Interviewer: Our binder covers a patch of strands and a neighbouring helix on CheW, a bacterial chemotaxis protein, where nonpolar side chains lie among charged ones and exposed backbone.

The target sequence is METTDGKQEGQVKQQEGAGRLAGKYLRFKLAGEYYAVNIMRVVEIFRVMEITRVPRCPDYLKGVINLRGKIIPVVDLRLKFGLEEKEHDDHTCIIVVNIQVADEQVALGVIVDTVLEVKDYSPDMLAEAPDYGASVDTSFITGMGRQEDGSVTILLDVDRILAGTENESLRNFANEQQQAG

The starting minibinder, 73 residues long, is SRKMEILERLKIRLDKVQTLKDANEALDEYKEEIKQLDDEDREKVEKIAKDFLEDKFEESVKKRLKEIRGENQ

Co-folded model of the target and the binder:
Amino acid sequence: METTDGKQEGQVKQQEGAGRLAGKYLRFKLAGEYYAVNIMRVVEIFRVMEITRVPRCPDYLKGVINLRGKIIPVVDLRLKFGLEEKEHDDHTCIIVVNIQVADEQVALGVIVDTVLEVKDYSPDMLAEAPDYGASVDTSFITGMGRQEDGSVTILLDVDRILAGTENESLRNFANEQQQAG
Amino acid sequence: SRKMEILERLKIRLDKVQTLKDANEALDEYKEEIKQLDDEDREKVEKIAKDFLEDKFEESVKKRLKEIRGENQ
């Protein structure tokens, strides 16, 4: 005789967003503020290089670079986020990240003011993104990381940075990257 | 144990990974073996694999940061 049917129902406990965000991030600077992306999305980091312009693209989609034979689209995050434009300098970098566009993985370069460090965020350092109400789109923010000095780092969802009308353009670049021809 | 055997082979496979896409493919190769573990062991294997990959990516990114700064000084 036995009565031990293992429970089939995992109780889905909504883990506080902080626990799911824990991990290592690449911190960078943009218009005086700190941002970060998960390091497992980072493909490469460069000092800014010459960008080949592509017609019929939004202003923040600056063009493409050639990374070892692959054509990588490049976005200026200041322009995408509506921040003050800045001329590139010796600290300006391109971070190449993998993003998910629909069913495709796309390598995307993002221009940032400077790269800083890899930071390990434990759950006690993290908070979910603030809710600013419906009038403010913050869907590209996954959360906030607290530094030891009290400053706050905005954790970006790379899959949401370019959400919206650019999806078809990014799919075209993804196809070109795979075909490399 | 069975979980330790899987982890050993998986770490060897993951050591060859260069991109997140490669990582996902590697994990898919072991998906059926991992599913045969009980829930506790499966969660442990997945966490250890994630931590291993994270450390590998961290090493790569930190090396690149040193190169960008022009210094192995």
């Amino acid at each position: 005789m036995e009565t031990t049917d293992g429970k089939q129902e995992g109780q889905v406990k909504q883990q506080e967003g902080a626990g799911r965000l824990a991990g290592k991030y690449l911190r960078f600077k943009l218009a005086g503020e700190y941002y970060a992306v998960n390091i497992m999305r980072v493909v490469e980091i460069f000092r800014v290089m010459e960008i080949t312009r592509v017609p019929r693209c939004p202003d923040y989609l600056k063009g493409v670079i050639n990374l070892r034979g692959k054509i990588i689209p490049v976005v200026d995050l200041r322009l995408k986020f509506g921040l003050e434009e800045k001329e590139h300098d010796d600290h300006t970098c391109i971070i190449v990240v993998n993003i998910q566009v629909a069913d495709e993985q796309v390598a995307l370069g993002v221009i940032v003011d400077t790269v800083l460090e890899v930071k390990d965020y434990s759950p006690d350092m993290l908070a979910e993104a603030p809710d600013y109400g419906a009038s403010v789109d913050t869907s590209f923010i996954t959360g906030m990381g607290r530094q030891e000095d009290g400053s706050v780092t905005i954790l970006l969802d790379v899959d949401r940075i370019l959400a919206g009308t650019e999806n078809e353009s990014l799919r075209n670049f993804a196809n070109e990257q795979q075909q490399a021809g | 144990s069975r979980k330790m055997e899987i982890l050993e082979r998986l770490k060897i496979r993951l050591d060859k990974v260069q991109t997140l896409k490669d990582a996902n493919e590697a994990l898919d190769e072991y998906k059926e073996e991992i599913k045969q573990l009980d829930d506790e062991d499966r969660e442990k294997v997945e966490k250890i694999a994630k931590d291993f990959l994270e450390d590998k990516f961290e090493e790569s990114v930190k090396k690149r940061l040193k190169e960008i700064r022009g210094e192995n000084q």

How does it sit there?

Designer: Its third helix lies along that patch. Structures and outcomes alike are computed, not measured, with each effect drawn from comparing predicted interfaces.

Interviewer: Take L65A. The binder's Leu65 rests against the target's Val115 and Glu117.

Designer: That design is predicted to bind far worse, and no reliable pose emerges. Alanine is probably too short to cover the nonpolar surface at Val115.

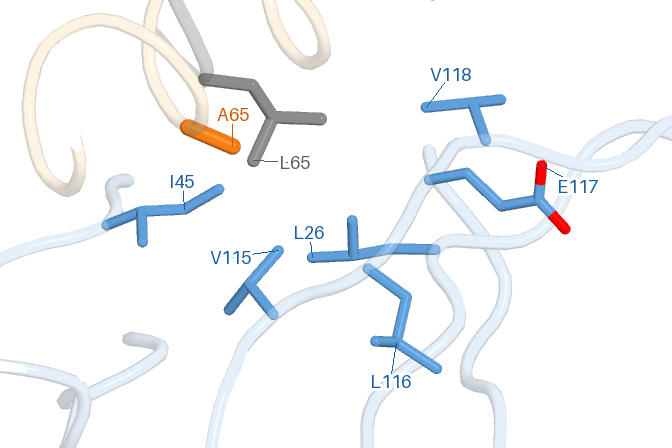
L65A near target Val115 and Glu117, with the old side chain gray, the new one orange and target residues blue. Throughout, dashed lines are the polar contacts of just the one model drawn; the description keeps to bonds found in a majority of the models.

Interviewer: What about E58K/R69K? Binder Glu58 touches target Lys24 and Val118, forming a salt bridge with the lysine, while Arg69 hydrogen-bonds to the target's Leu116 backbone.

Designer: The modelled interaction gets much weaker, with no dependable placement. Lysine at 58 would face another positive charge, a plausible cause, though this pair alone can't separate the replacements.

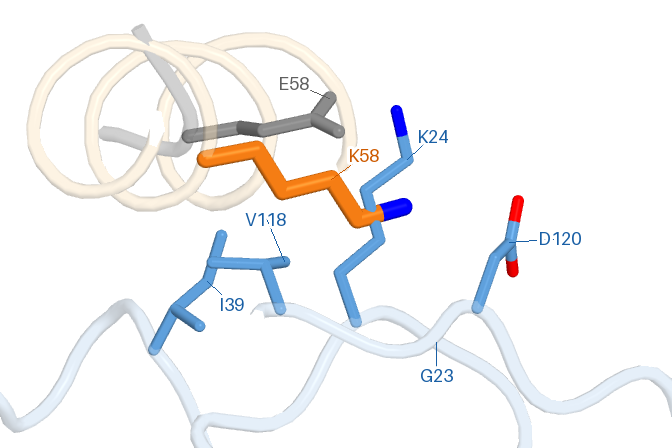
E58K near target Lys24 and Val118, with the variant laid onto the earlier pose.

Interviewer: In R64M/I68Q, binder Arg64 pairs with target Glu44 and bonds to the Ile45 backbone. Ile68 leans on Ile45 and makes a backbone hydrogen bond with target Arg47.

Designer: Predicted binding is far worse, and the pose is uncertain. Methionine cannot form a salt bridge, and glutamine puts a polar group beside Ile45. Either could be responsible.

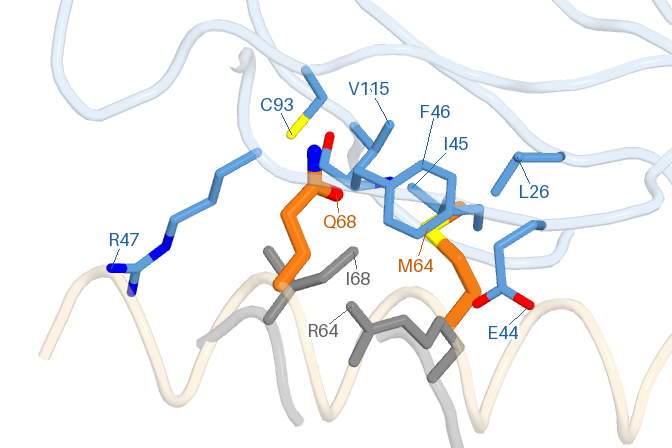
R64M/I68Q near target Glu44, Ile45 and Arg47, with the variant overlaid on the earlier pose.

Interviewer: And D55Y/K62D? The binder's Asp55 also forms a salt bridge with target Lys24, and its Lys62 lies against Val118.

Designer: The modelled interaction weakens sharply, leaving no trustworthy pose. Tyrosine gives up the charge pairing, while aspartate brings a short, charged group toward a nonpolar valine. Both may contribute.

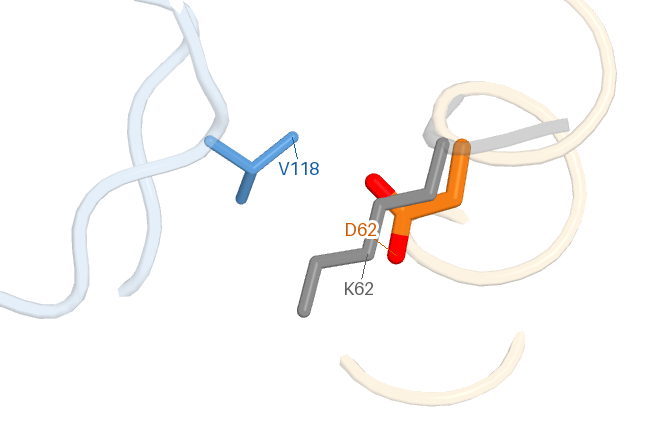
K62D beside target Val118.

Interviewer: E54Q changes binder Glu54, which touches target Lys24 and Met40 and hydrogen-bonds to the Lys24 backbone.

Designer: It is predicted to bind worse. Gln54 keeps the Met40 contact but loses Lys24. The two side chains are nearly the same shape, so the charged carboxylate seems the better partner for that backbone.

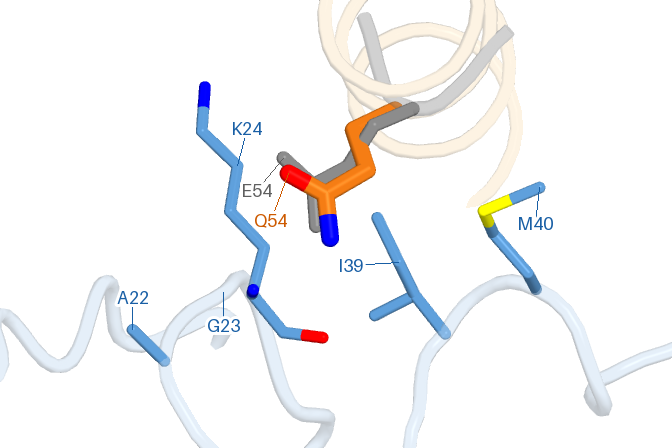
E54Q near target Lys24 and Met40.

Interviewer: What does R69K do alone, given binder Arg69's bond to the target's Leu116 backbone?

Designer: Predicted binding is about the same. Lys69 makes that bond too, so either long, basic donor appears to serve. That points to E58K as the likely trouble in the earlier pair. The starting sequence remains the working design.

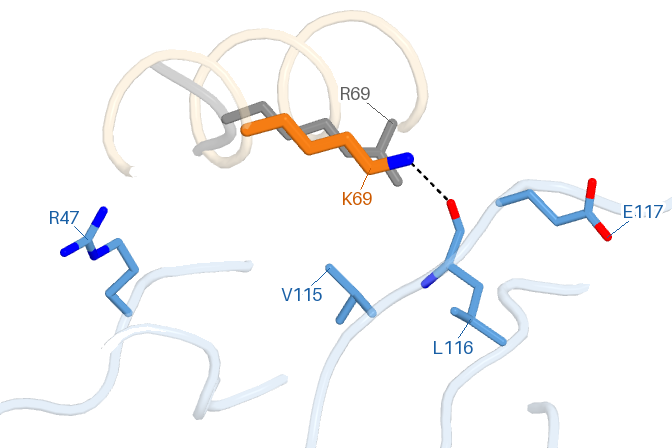
R69K near target Val115, Leu116 and Glu117.

Interviewer: E54I returns to binder Glu54, with its hold on target Lys24 and Met40.

Designer: This design is expected to bind far worse, and it finds no convincing pose. Isoleucine might suit methionine, but its side chain cannot hydrogen-bond. Together with glutamine, it suggests this position needs the acid.

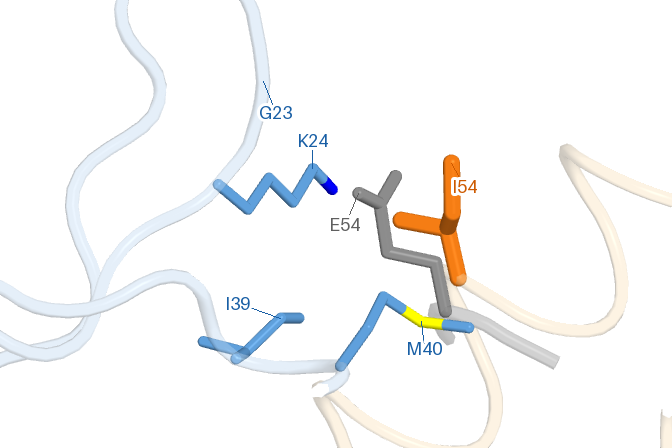
E54I near target Gly23, Lys24 and Met40.

Interviewer: E58D shortens the binder glutamate that pairs with target Lys24 and touches Val118.

Designer: The modelled interaction is essentially unchanged. Asp58 keeps the salt bridge and lets go of Val118, so charge appears to matter more than reach. The working design retains Glu58.

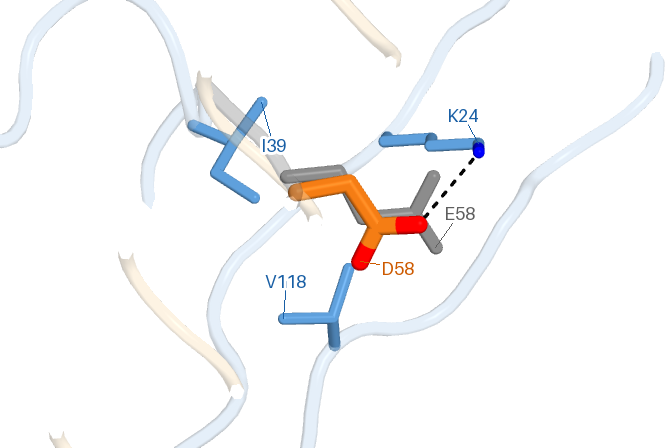
E58D near target Lys24 and Val118.

Interviewer: How about E58M/K62F? Binder Glu58 and Lys62 both contact target Val118, and Glu58 has that salt bridge to Lys24.

Designer: Binding is predicted to be much worse, with no settled pose. Losing the acid at 58 fits the pattern so far, but phenylalanine's share is unknown.

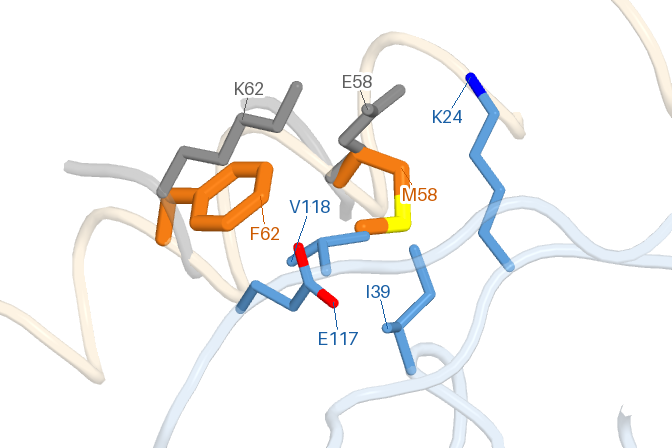
E58M/K62F near target Lys24 and Val118, with the variant placed on the earlier pose.

Interviewer: E54Y/F57L replaces binder Glu54, bonded to the target's Lys24 backbone, and Phe57, which sits against Ile39 and Met40 in the target's helix.

Designer: The modelled interaction gets far weaker, and the binder can't be placed reliably. The other replacements at 54 suggest that losing glutamate could be enough, so this says little about Leu57.

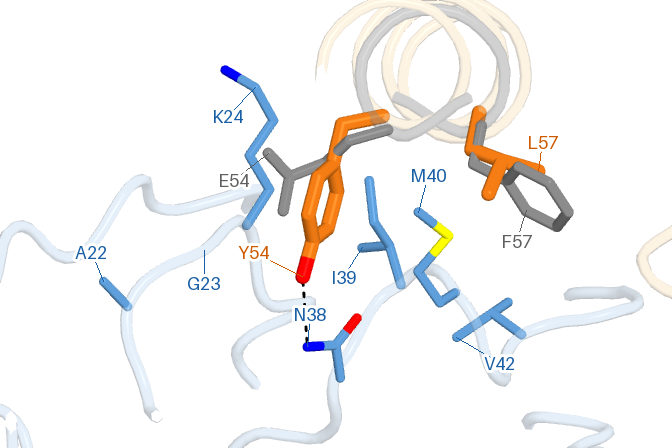
E54Y/F57L near target Lys24, Ile39 and Met40.

Interviewer: Then K62Y, where the binder's lysine lies against target Val118?

Designer: It is predicted to bind better and becomes the working design. Tyr62 keeps that contact and adds a hydrogen bond to the Val118 backbone, so it likely suits both the nonpolar and polar parts of the strand. Elsewhere, binder Lys50 gains a bond to the target's Ala22 backbone, while Leu65 loses touch with Glu117.

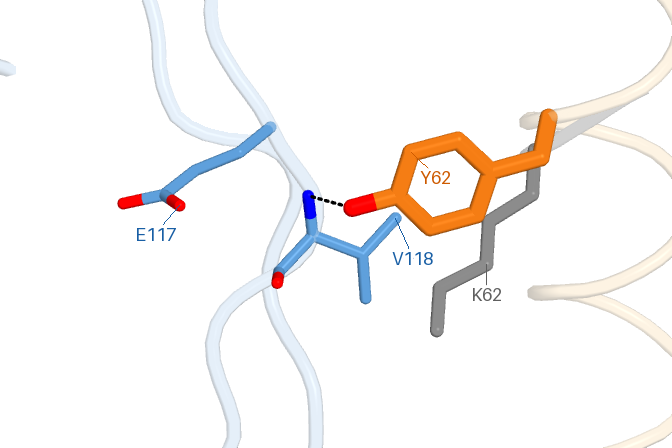
K62Y beside target Glu117 and Val118.

Interviewer: On that background, consider F57V/R64W. Binder Phe57 covers target Ile39 and Met40, while Arg64 pairs with Glu44 and touches Ile45.

Designer: The modelled interaction gets weaker. Val57 reaches only Ile39. Trp64 lies across target Val43, Glu44 and Ile45, and binder Ile68 picks up target Cys93. The added packing apparently doesn't repay the lost salt bridge, the lost Met40 contact, or both.

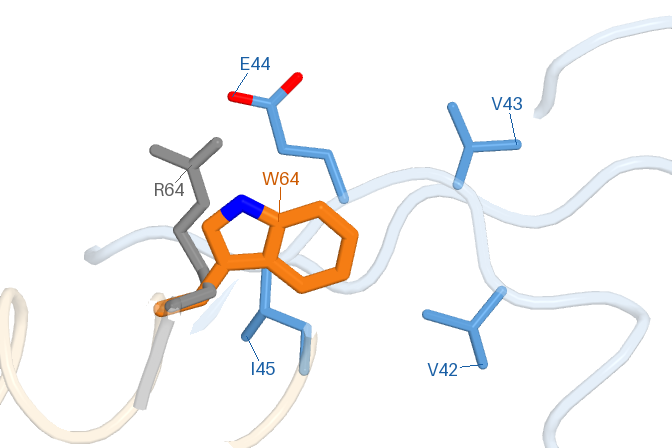
R64W near target Val43, Glu44 and Ile45.

Interviewer: In K50A/V61L, binder Lys50 has the Ala22 backbone bond, and Val61 nestles among target Ile39, Ile45 and Val118.

Designer: The prediction is for far worse binding, without a credible pose. Leucine may crowd a snug site, and alanine removes the side-chain donor. The starting design docks without that bond, which makes crowding plausible but unproven.

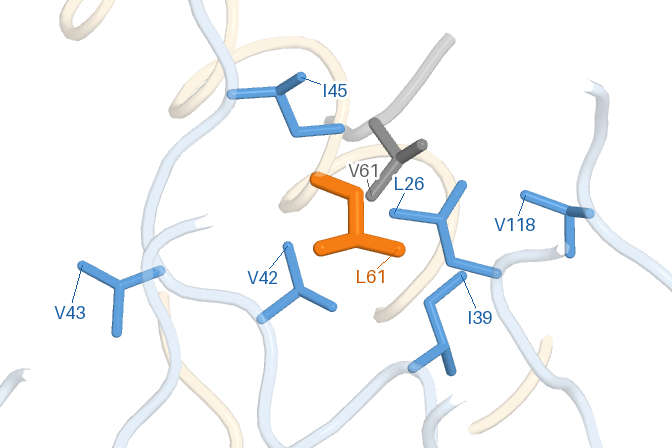
V61L among target Ile39, Ile45 and Val118, with the variant superimposed on the earlier pose.

Interviewer: What of F57L/Y62F? Binder Phe57 contacts target Ile39 and Met40, and Tyr62 both touches and hydrogen-bonds to Val118.

Designer: It is predicted to bind much worse. Leu57 keeps both partners, but Phe62 makes no lasting target contact. Binder Lys50 also loses its Ala22 bond, and Glu54 a contact with target Gly23. I suspect the missing tyrosine hydroxyl, although Leu57 isn't cleared.

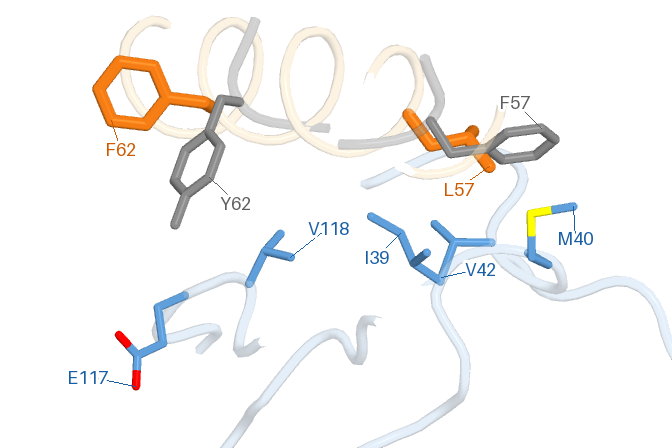
F57L/Y62F near target Ile39, Met40 and Val118.

Interviewer: Y30H/S60V changes Tyr30 in the binder's second helix and Ser60 in its third. Neither has a steady contact with the target.

Designer: The modelled interaction gets much stronger, and this is now the working design. Neither new residue holds onto the target either, but binder Leu20, in the second helix, now meets target Val42, Val43 and Glu44. Perhaps the helices settle differently against each other. The contacts don't reveal how, or which replacement matters.

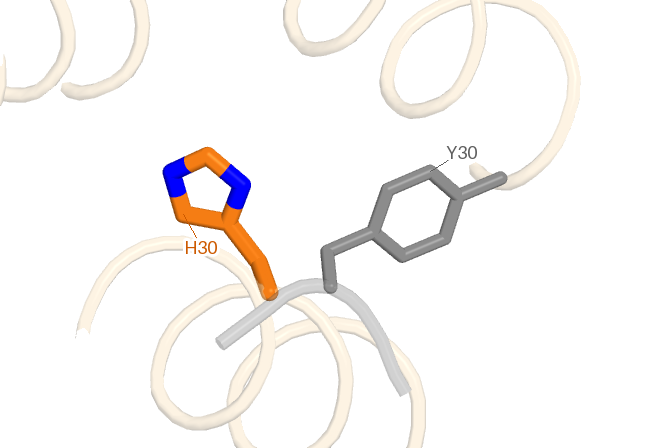
Y30H, with the old binder laid onto the new pose and no target residue near enough to draw.

Interviewer: From there, Y62A/L65H? Binder Tyr62 touches target Glu117 and Val118 and keeps its backbone bond, while Leu65 rests on Ile45 and Val115.

Designer: Predicted binding falls steeply, and no pose is dependable. Alanine removes both ring and hydroxyl, and histidine brings polarity to a nonpolar patch. Their effects can't be separated.

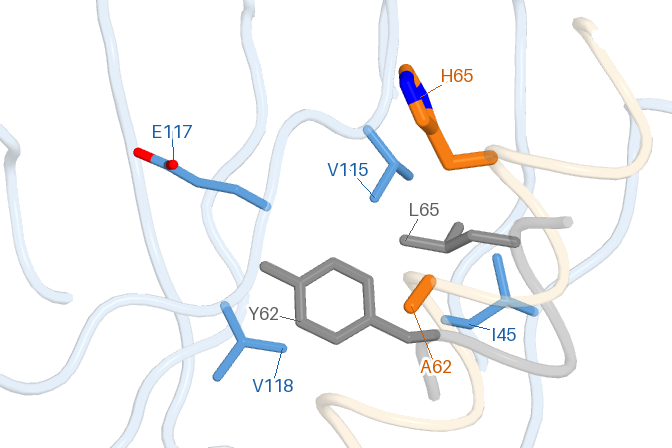
Y62A/L65H near target Ile45, Val115, Glu117 and Val118, with the variant set on the earlier pose.

Interviewer: And L65F, at the same binder leucine against target Ile45 and Val115?

Designer: That is predicted to bind far worse, with no reliable placement. Phenylalanine is nonpolar but larger and more rigid. Since alanine also fares badly, the site seems to need leucine's size and shape.

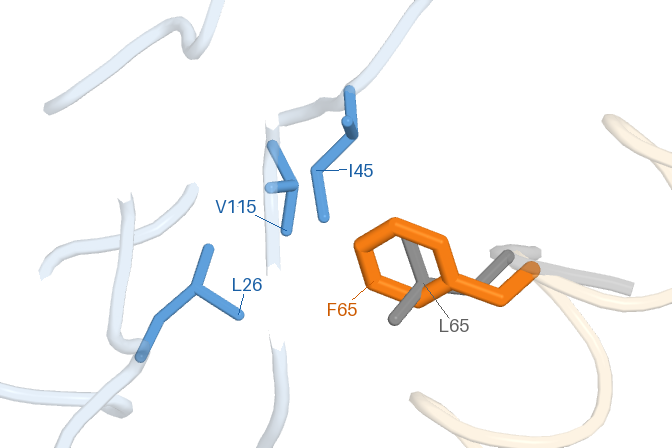
L65F near target Leu26, Ile45 and Val115, with the variant laid onto the earlier pose.

Interviewer: Which design is best overall?

Designer: The one carrying Y30H/S60V/K62Y. It is predicted to bind far better than the start, with a confidently modelled interface.

Its sequence is SRKMEILERLKIRLDKVQTLKDANEALDEHKEEIKQLDDEDREKVEKIAKDFLEDKFEEVVYKRLKEIRGENQ

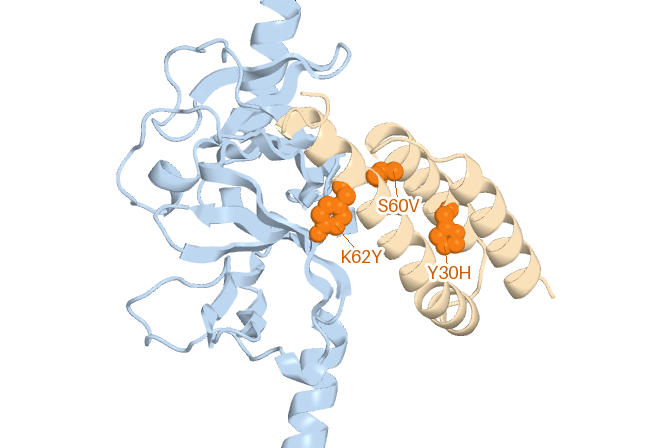
The final complex, with the target pale blue, the binder pale orange and side chains that differ from the start as orange spheres.

Interviewer: So what does this target want from a binder?

Designer: The predictions favor acids around the target's Lys24: glutamate at binder position 54, and glutamate or aspartate at 58. Asp55 joins them, though it is never changed alone.

They also favor closely fitted nonpolar side chains, most clearly Leu65 against target Ile45 and Val115. Phe57, Val61 and Ile68 extend that surface from target Ile39 and Met40 to Ile45, and Arg64 pairs with Glu44, but the evidence for these comes from paired replacements.

For the target's exposed backbone, they favor tyrosine at 62, bonding to Val118, and arginine or lysine at 69, bonding to Leu116. His30 and Val60 are favored together, and in the best design the binder's second helix adds Leu20 against target Val42 through Ile45, Asn24 on the Val42 backbone and Lys21 against Arg68.

They argue against neutralizing or reversing the acids facing Lys24, shrinking or enlarging Leu65, and trading salt bridges or hydrogen bonds for nonpolar bulk.